Target, ketohydroxyglutarate aldolase (possibly a single domain): MISDRIERSPGEKIRVIISIREGVALDDVRDELTRMGLGIENMIPGPIQVITGSVSVKDISRLADVRDVEKIEYDGMVYAL

Starting antibody Fv, heavy and light chains: VH: QVQLVQSGAEVKKPGSSVKVSCKASGGSFLHYIYSWVRQAPGQGLEWMGWIAPLLDTTNYAQKFQGRVIITADESSNTAYMELNSLKSEDTAVYYCAKNSEKLTITKRGIRLRELDIWGQGTMVTVSS VL: DIVLTQTPLSLPVSLGDQASISCRSSQSLLDSDGDTYLHWYLQKPGQSPKLLIYKASNRYSGVPDRFSGSGSGTDFTLKISRVEAEDLGVYFCSQSVESTSRTFGAGTKLELK

Predicted complex (target, then binder):
């Protein structure tokens, strides 16, 4: 029978859209997210604040633990060259 | 649009196990959360658990904890539900169904949404 | 677990009647995101369940506007303004408020008198 589970490749990354609590300085949150493994692509300030980027699958839950992060949405795979 | 096609009907003896497959096509298997729901003859719907294949994360209804194993195989775009130690009351149609929304994580955990696409169901009959 | 109680369990109708189905939850289904995670499914004879209404009042794609959902907190209603033959079957409410549990009501069978 075909395997029931396939482990993710080391270094495999996904693109995410991260919603940030209103009124929080994006630079401070960006620095914390980067420390947790996020590769920043864009920061969008305003009443609806968003940081986008890439992260390894194993690190995605750590991003959710950042205080000012409200949600994390999957936005696609990033394929290695 | 995503389609879910399940494996065929099974007849099992008490004490045995069954493993039902749910193949996703027409969409991105990794993006979604898949639930298993069963329906005994003439009865209502009973949720069994879910899997988020991207995160290799599962959650099981307490009633089935210890008897159910939900897995996924990314290479075949297939989710599986295995139910062990079968009893006659496990006779039911077993459905897989998909969360309507892509995987979303909040501080409260993985967000569950409505089930927008359902498989055709797999009848499992447990008889002595 | 959150318990969903549907009434009535059986609803006999004539074609063209208005039908109303109730779902009551043991806990509020309002999430902190402001949405209410109560959904309605229809299971026609011999078929898989199909999504009708999501988040209390939103019609799923392709669902006729004679179907409407309403309610908040713990009390919810599905209405069918004019029952048609293809509407016959069993209606289930369901909740998905928390990631650890999903529950269904016992179902309401909509059937001809």
């Amino acid at each position: 029978m075909i395997s029931d589970r396939i482990e993710r490749s080391p270094g495999e990354k996904i693109r995410v859209i991260i919603s940030i609590r209103e009124g929080v300085a994006l630079d401070d949150v960006r620095d914390e997210l980067t420390r947790m493994g996020l590769g920043i692509e864009n920061m969008i300030p305003g009443p609806i604040q968003v940081i986008t980027g890439s992260v390894s699958v194993k690190d995605i839950s750590r991003l959710a633990d950042v205080r000012d992060v409200e949600k994390i949405e999957y936005d696609g795979m990033v394929y290695a060259l | 649009q995503v389609q879910l096609v399940q494996s065929g009907a099974e007849v099992k003896k008490p004490g045995s196990s069954v493993k039902v497959s749910c193949k996703a096509s027409g969409g991105s298997f990794l993006h979604y959360i898949y639930s298993w729901v069963r329906q005994a003859p003439g009865q209502g719907l009973e949720w069994m658990g879910w899997i988020a294949p991207l995160l290799d994360t599962t959650n099981y209804a307490q009633k089935f904890q210890g008897r159910v194993i939900i897995t996924a195989d990314e290479s075949s775009n297939t989710a599986y539900m295995e139910l062990n130690s079968l009893k006659s009351e496990d006779t039911a149609v077993y459905y897989c169904a998909k969360n309507s929304e892509k995987l979303t994580i909040t501080k409260r955990g993985i967000r569950l949404r409505e089930l927008d696409i359902w498989g055709q169901g797999t009848m499992v009959t447990v008889s002595s | 677990d959150i318990v969903l109680t549907q009434t009535p369990l059986s609803l006999p109708v004539s074609l063209g009647d208005q039908a109303s189905i109730s779902c009551r939850s043991s806990q509020s289904l309002l999430d902190s995101d402001g949405d209410t995670y109560l959904h309605w499914y229809l299971q026609k004879p011999g078929q898989s369940p199909k999504l009708l209404i999501y988040k209390a009042s939103n019609r799923y794609s392709g669902v006729p506007d004679r179907f409407s959902g309403s309610g908040s907190g713990t009390d919810f209603t599905l209405k069918i303004s004019r029952v048609e033959a293809e509407d016959l079957g069993v209606y289930f409410c369901s909740q998905s408020v928390e990631s650890t549990s999903r529950t269904f009501g016992a179902g309401t069978k909509l059937e001809l008198k």

The site on the target includes a strand from Glu70 to Tyr74, the loop before it (Val66, Arg67, Val69), and helical residues Val57, Ile60 and Ala64. Arg5, Arg8, Ile14 and Met77 also contribute. Numbering is sequential along each chain, not by an antibody scheme. All structures and binding outcomes here are computed, and none is measured.

## Step 1: Heavy Lys102

Heavy Lys102, in CDR-H3, grazes target Tyr74 and is changed to Tyr. The edit ranks worse than the starting design. The ring lies against target Gly76, while heavy Lys107 loses its hydrogen bond to the backbone of target Val69. The bulkier residue may disturb how the loop sits.

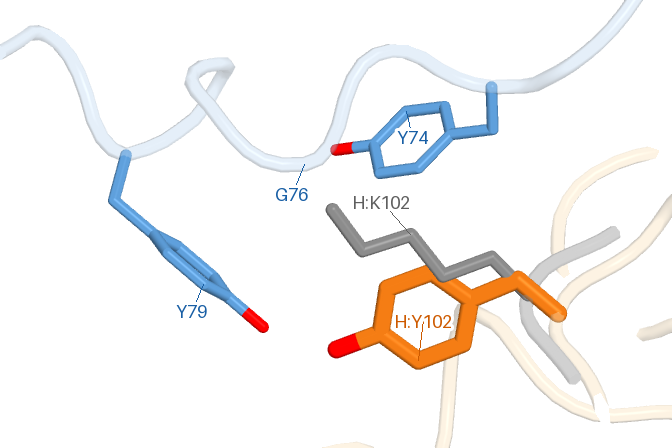
Heavy Lys102 to Tyr near target Tyr74, Gly76 and Tyr79, with the old side chain gray, the new one orange and target residues blue. In every panel, a dashed line is a polar contact in that particular model; the text follows the consensus of the predictions, so the two can differ.

## Step 2: Heavy Glu101

Heavy Glu101 to Lys reverses a negative charge lying close to target Glu73. The edit is predicted to be neutral and is not kept. The like-charge pairing disappears, but the lysine finds no lasting partner, and heavy Lys107 again loses its bond to target Val69. Gain and loss may cancel.

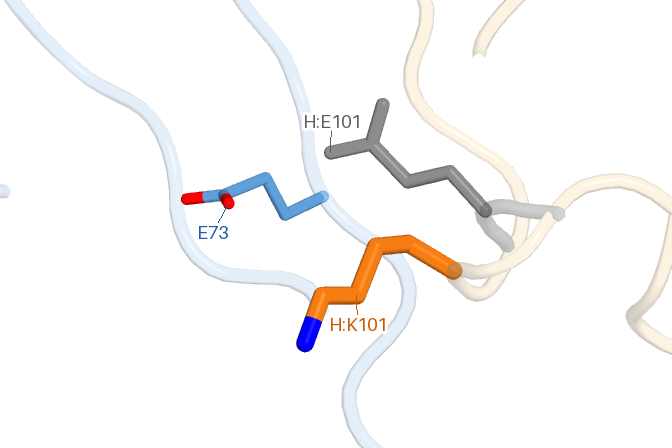
Heavy Glu101 to Lys, with target Glu73.

## Step 3: Heavy Leu30

In CDR-H1, heavy Leu30 rests against target Met77, and the edit is Leu30 to Ser. This is predicted to impair binding. Serine only brushes target Arg8, so the lost hydrophobic contact is a plausible cost in this background.

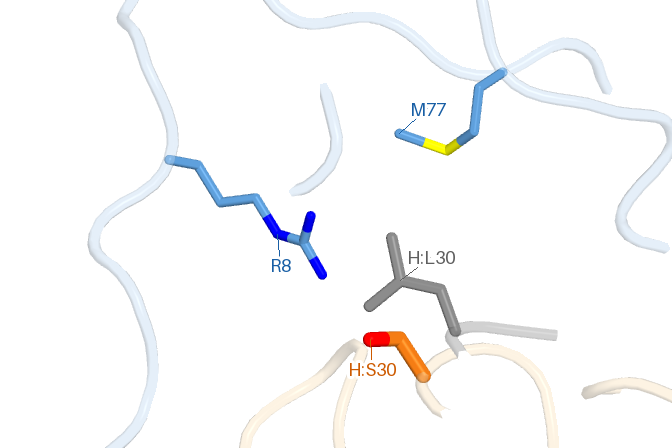
Heavy Leu30 to Ser, with target Arg8 and Met77.

## Step 4: Heavy His31

Heavy His31 to Val replaces a residue that both lies against target Tyr74 and hydrogen-bonds to it. The edit is computed to be favorable, and this design becomes the running best. Valine keeps the packing without the hydrogen bond, suggesting that a compact nonpolar group is enough beside this ring.

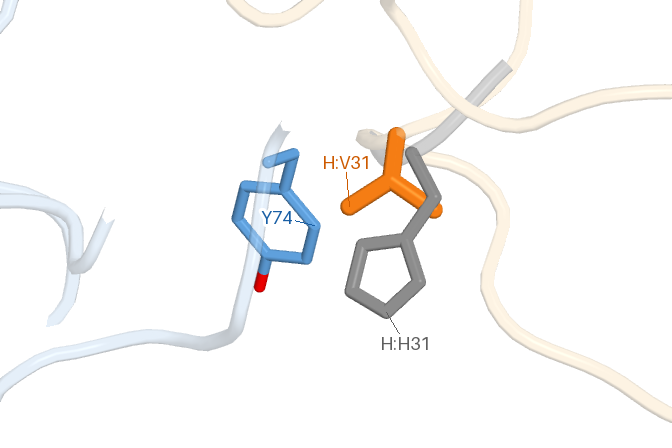
Heavy His31 to Val, with target Tyr74.

## Step 5: Heavy Ile105

Heavy Ile105 to Gly strips the side chain from a residue that contacts target Ile60 and pairs, backbone to backbone, with target Ile72. The design ranks far worse, and the model cannot place it reliably on the target. Glycine can still form backbone bonds, but it lacks isoleucine's hydrophobic bulk and preference for an extended strand, which probably support the pairing.

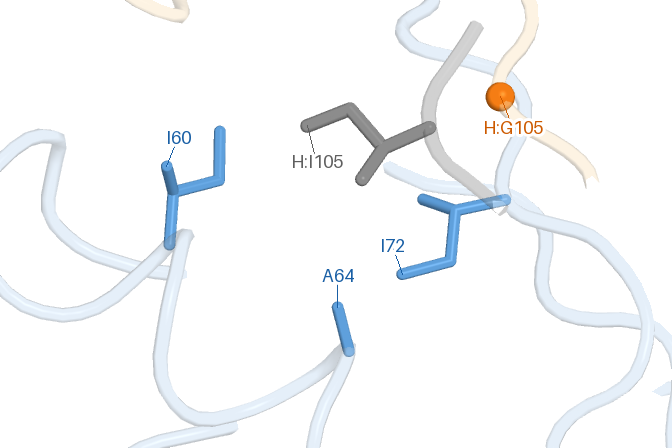
Heavy Ile105 to Gly, with target Ile60, Ala64 and Ile72.

## Step 6: Heavy Arg111

Heavy Arg111 sits near target Lys71, another positive charge, and is changed to Pro. This variant is predicted to bind more weakly. Proline removes the like-charge pairing but stays clear of the target. Its rigid backbone may distort CDR-H3, though the contacts do not settle the cause.

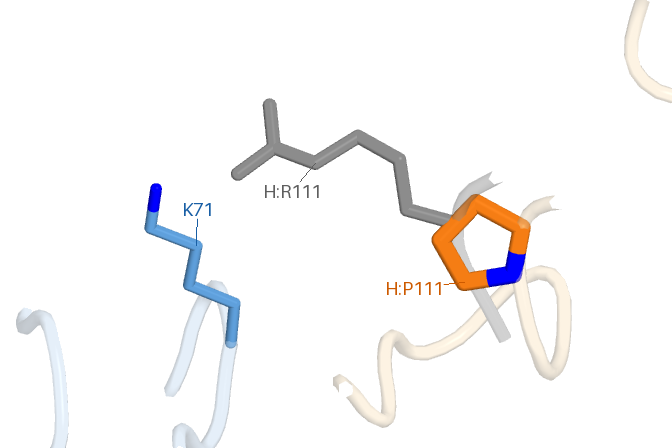
Heavy Arg111 to Pro, with target Lys71.

## Step 7: Heavy 31, 54 and 111, light 56

This step combines heavy Val31 to Leu, Leu54 to Ile and Arg111 to Tyr with light Ala56 to Val. Beforehand, heavy Val31 touches target Tyr74, heavy Leu54 touches target Ile14 and Tyr74, and heavy Arg111 neighbors target Lys71. Light Ala56 has no stable contact.

The combination is computed to be strongly unfavorable. The antibody settles in a different position, with heavy Leu31 against target Ile14, Gly76 and Met77, and heavy Ile54 against target Ile14, Val57 and Ile60. The other new residues do not engage. Added hydrophobic contacts evidently need not mean a better fit, but no single edit can be blamed.

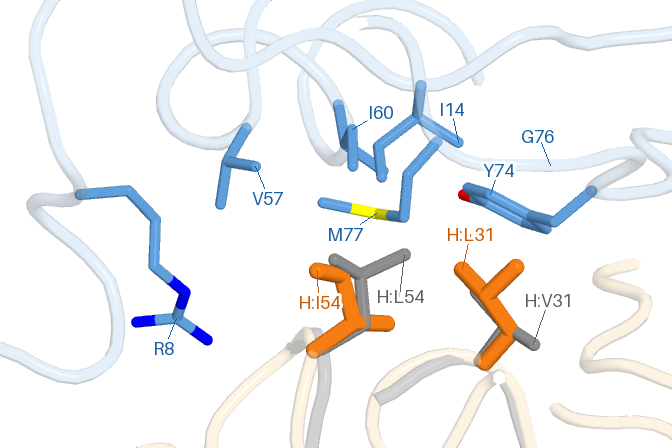
Heavy Leu54 to Ile and Val31 to Leu, with the old binder laid onto the new pose, among target Arg8, Ile14, Val57, Ile60, Tyr74, Gly76 and Met77.

## Step 8: Heavy 31, 56, 57 and 111

The heavy edits are Val31 to His, Asp56 to Gly, Thr57 to Leu and Arg111 to Pro. Val31 contacts target Tyr74 and Arg111 is near target Lys71, while the other two hold no consistent contact in the running best.

Together they are predicted to be highly deleterious, leaving no trustworthy binding pose. His31 and Pro111 each fared worse than the residues they replace here, so both may contribute. The remaining edits cannot be judged separately.

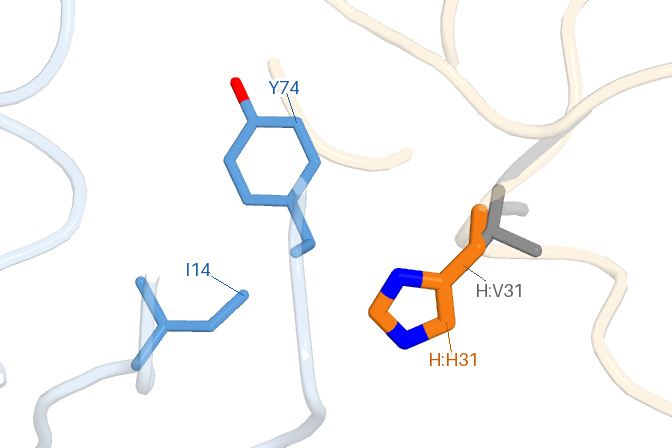
Heavy Val31 to His, with target Ile14 and Tyr74.

## Step 9: Heavy Glu101

Heavy Glu101, which by now has no persistent target contact, is changed to Asn. The edit is predicted to improve binding and is carried forward. Asparagine makes no contact either, although heavy Leu54 now reaches target Val57. Since lysine brought no gain earlier, a small uncharged residue may suit the loop better than a long charged one.

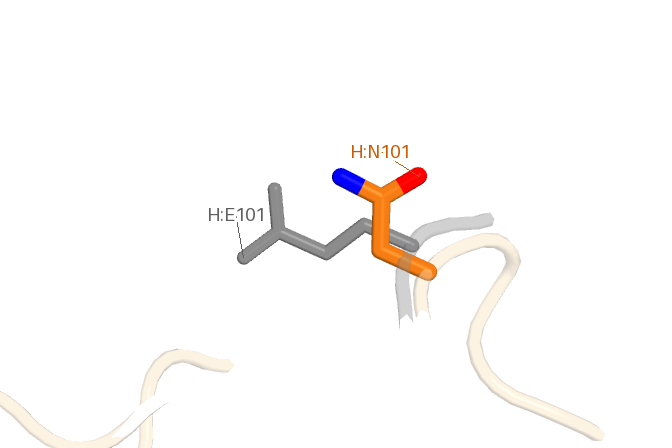
Heavy Glu101 to Asn, with no target residue close enough to draw.

## Step 10: Heavy Asn99

Heavy Asn99 to Ser alters the base of CDR-H3, at a residue that does not engage the target. The result ranks better and takes over as the running best. Serine also stays out of the interface, so contacts offer no explanation. An effect on loop shape is possible.

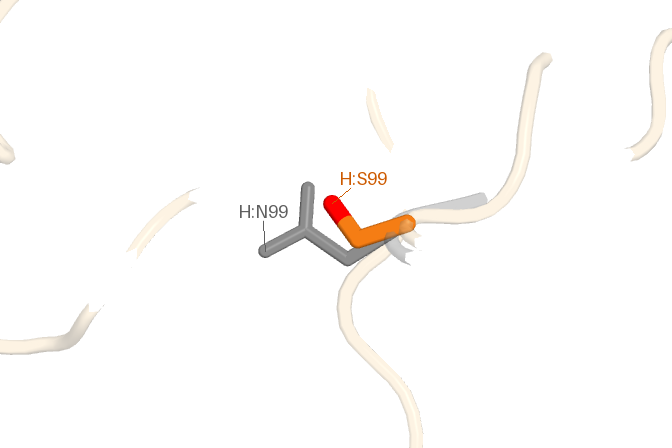
Heavy Asn99 to Ser, with no target residue within drawing range.

## Step 11: Heavy 28, 30, 52 and 57

Heavy Ser28 to Thr, Leu30 to Ser, Ala52 to Leu and Thr57 to Lys come together. Of the old residues, only Leu30 meets the target, glancing off Arg8.

The set is predicted to be beneficial, and all four edits are kept. Heavy Ser30 still skims target Arg8, and the others remain unengaged. Heavy Thr106 gains contact with target Lys71, while heavy Leu54 leaves target Tyr74 and heavy Ile105 leaves target Ile60. No edit can be credited alone. Serine may be tolerated now, unlike in step 3, because heavy Leu30 had already lost its contact with target Met77.

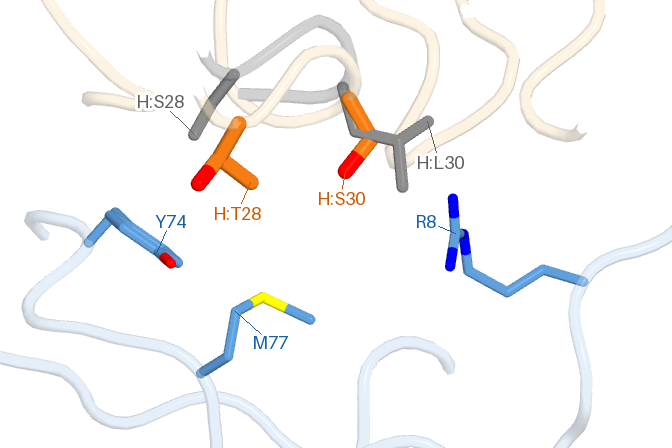
Heavy Leu30 to Ser and Ser28 to Thr, with target Arg8, Tyr74 and Met77.

## Step 12: Heavy Lys107

Heavy Lys107 hydrogen-bonds to the backbone of target Val66, Arg67 and Val69, and the edit makes it Arg. The ranking is essentially unchanged, so lysine stays. Arginine keeps those bonds, adds one to target Ala64 and lies along target Arg67. Either positive group seems able to satisfy these backbone carbonyls.

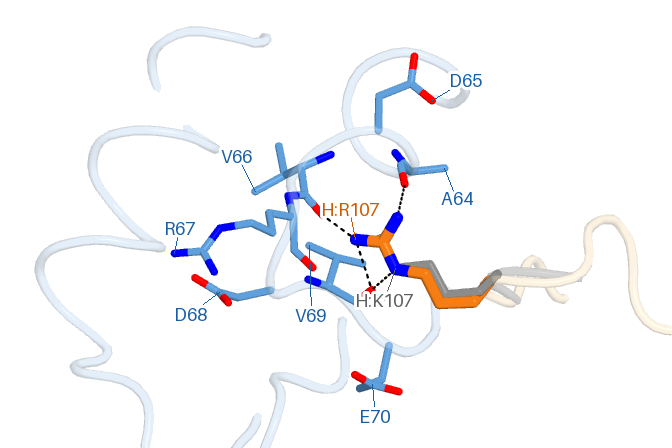
Heavy Lys107 to Arg beside the target stretch from Ala64 to Glu70.

## Step 13: Heavy Pro53

Heavy Pro53 to Glu puts an acid at a CDR-H2 position that lightly touches target Arg8. It is predicted to be neutral and is not adopted. A salt bridge forms with target Arg8, but heavy Asp56 loses its packing against target Arg5. That trade, or the cost of desolvating the charges, may offset the bridge.

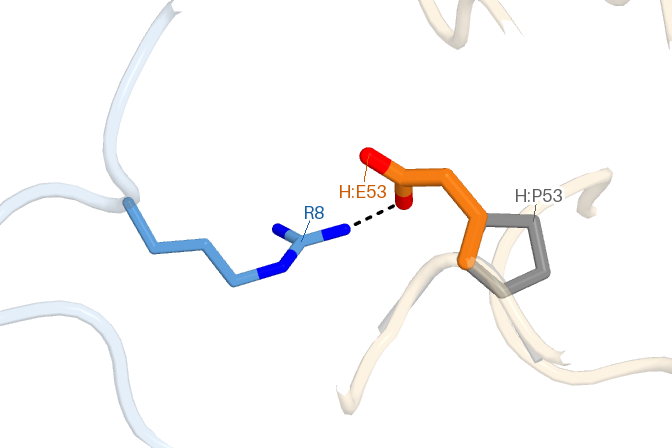
Heavy Pro53 to Glu, with target Arg8.

## Step 14: Heavy Leu55

Heavy Leu55, in marginal contact with target Val57 and Ile60, becomes Trp. The change is computed to be unfavorable. Tryptophan presses against both helix residues, yet heavy Asp56 no longer lies against target Arg5. The large ring may fit only by displacing its neighbors.

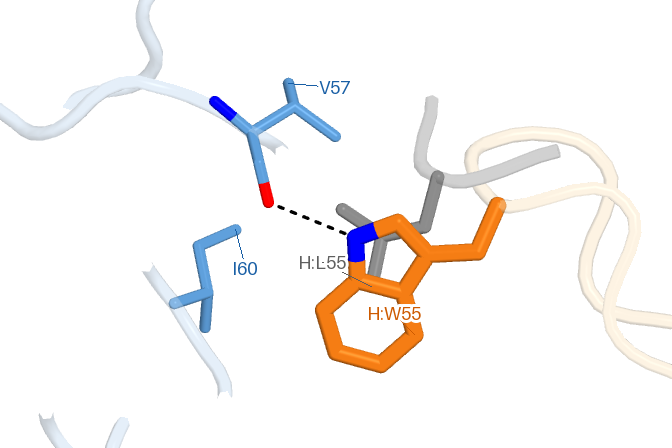
Heavy Leu55 to Trp, with target Val57 and Ile60.

## Step 15: Heavy 55, 56, 104 and 106

Heavy Leu55, Asp56 and Thr104 each go to Ala, and heavy Thr106 goes to Ile. Leu55 grazes target Val57 and Ile60, Asp56 forms a salt bridge with target Arg5, and both threonines contact target Lys71.

This design is predicted to bind much more weakly. The antibody moves, the salt bridge disappears, and heavy Leu54 loses its hold on target Arg8 and Ile14. The alanines make faint contact at most, while heavy Ile106 still meets target Lys71. Trimming several supporting side chains probably loosens the fit, though their shares are unknown.

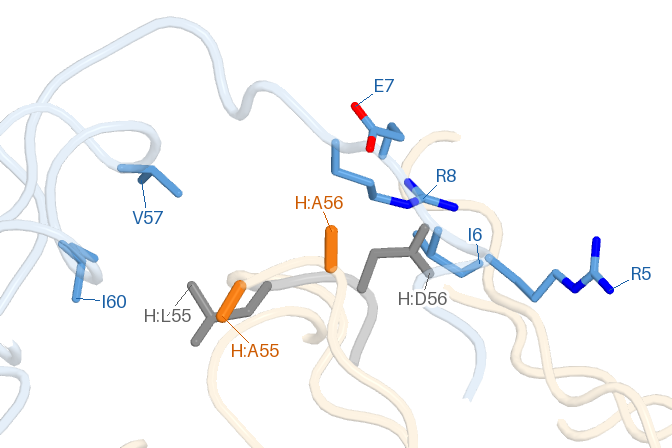
Heavy Asp56 to Ala and Leu55 to Ala, with target Arg5, Ile6, Glu7, Arg8, Val57 and Ile60.

## What the target wants

The overall best is the step 11 design, which ranks far better than the start and has a confidently predicted interface. It carries heavy Thr28, Ser30, Val31, Leu52, Lys57, Ser99 and Asn101.

Final sequence: VH: QVQLVQSGAEVKKPGSSVKVSCKASGGTFSVYIYSWVRQAPGQGLEWMGWILPLLDKTNYAQKFQGRVIITADESSNTAYMELNSLKSEDTAVYYCAKSSNKLTITKRGIRLRELDIWGQGTMVTVSS VL: DIVLTQTPLSLPVSLGDQASISCRSSQSLLDSDGDTYLHWYLQKPGQSPKLLIYKASNRYSGVPDRFSGSGSGTDFTLKISRVEAEDLGVYFCSQSVESTSRTFGAGTKLELK

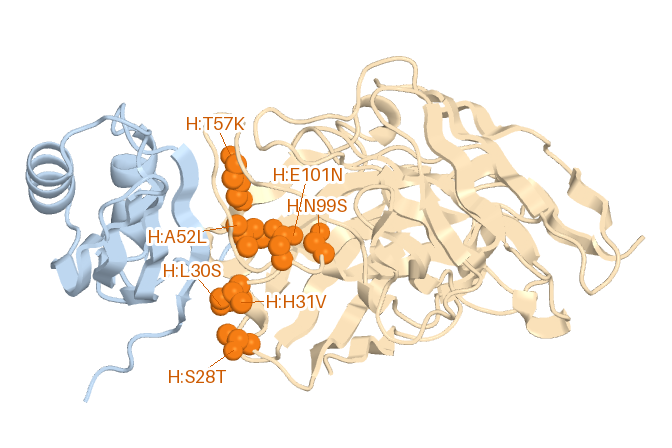
The final complex, with the target pale blue, the binder pale orange and side chains that differ from the start as orange spheres.

The predictions favor a CDR-H3 that pairs with the target strand, through backbone bonds from heavy Leu103 to target Tyr74 and heavy Ile105 to target Ile72. They support a strand-forming residue such as isoleucine at heavy 105, and lysine or arginine at heavy 107 to meet the target loop's backbone. Heavy Thr104 and Thr106 lie against target Lys71, and small polar residues do well at heavy 99 and 101.

Around that core, the favored design places compact heavy Val31 and slender heavy Lys102 against target Tyr74, and heavy Leu54 against target Arg8 and Ile14. Acidic heavy Asp56 and framework Glu74 pair with target Arg5 and Arg8, respectively.

The predictions argue against glycine at heavy 105, proline at heavy 111, tyrosine at heavy 102, tryptophan at heavy 55, and trimming several contact residues at once. An extra contact helps little in these models when it comes at the expense of the existing fit.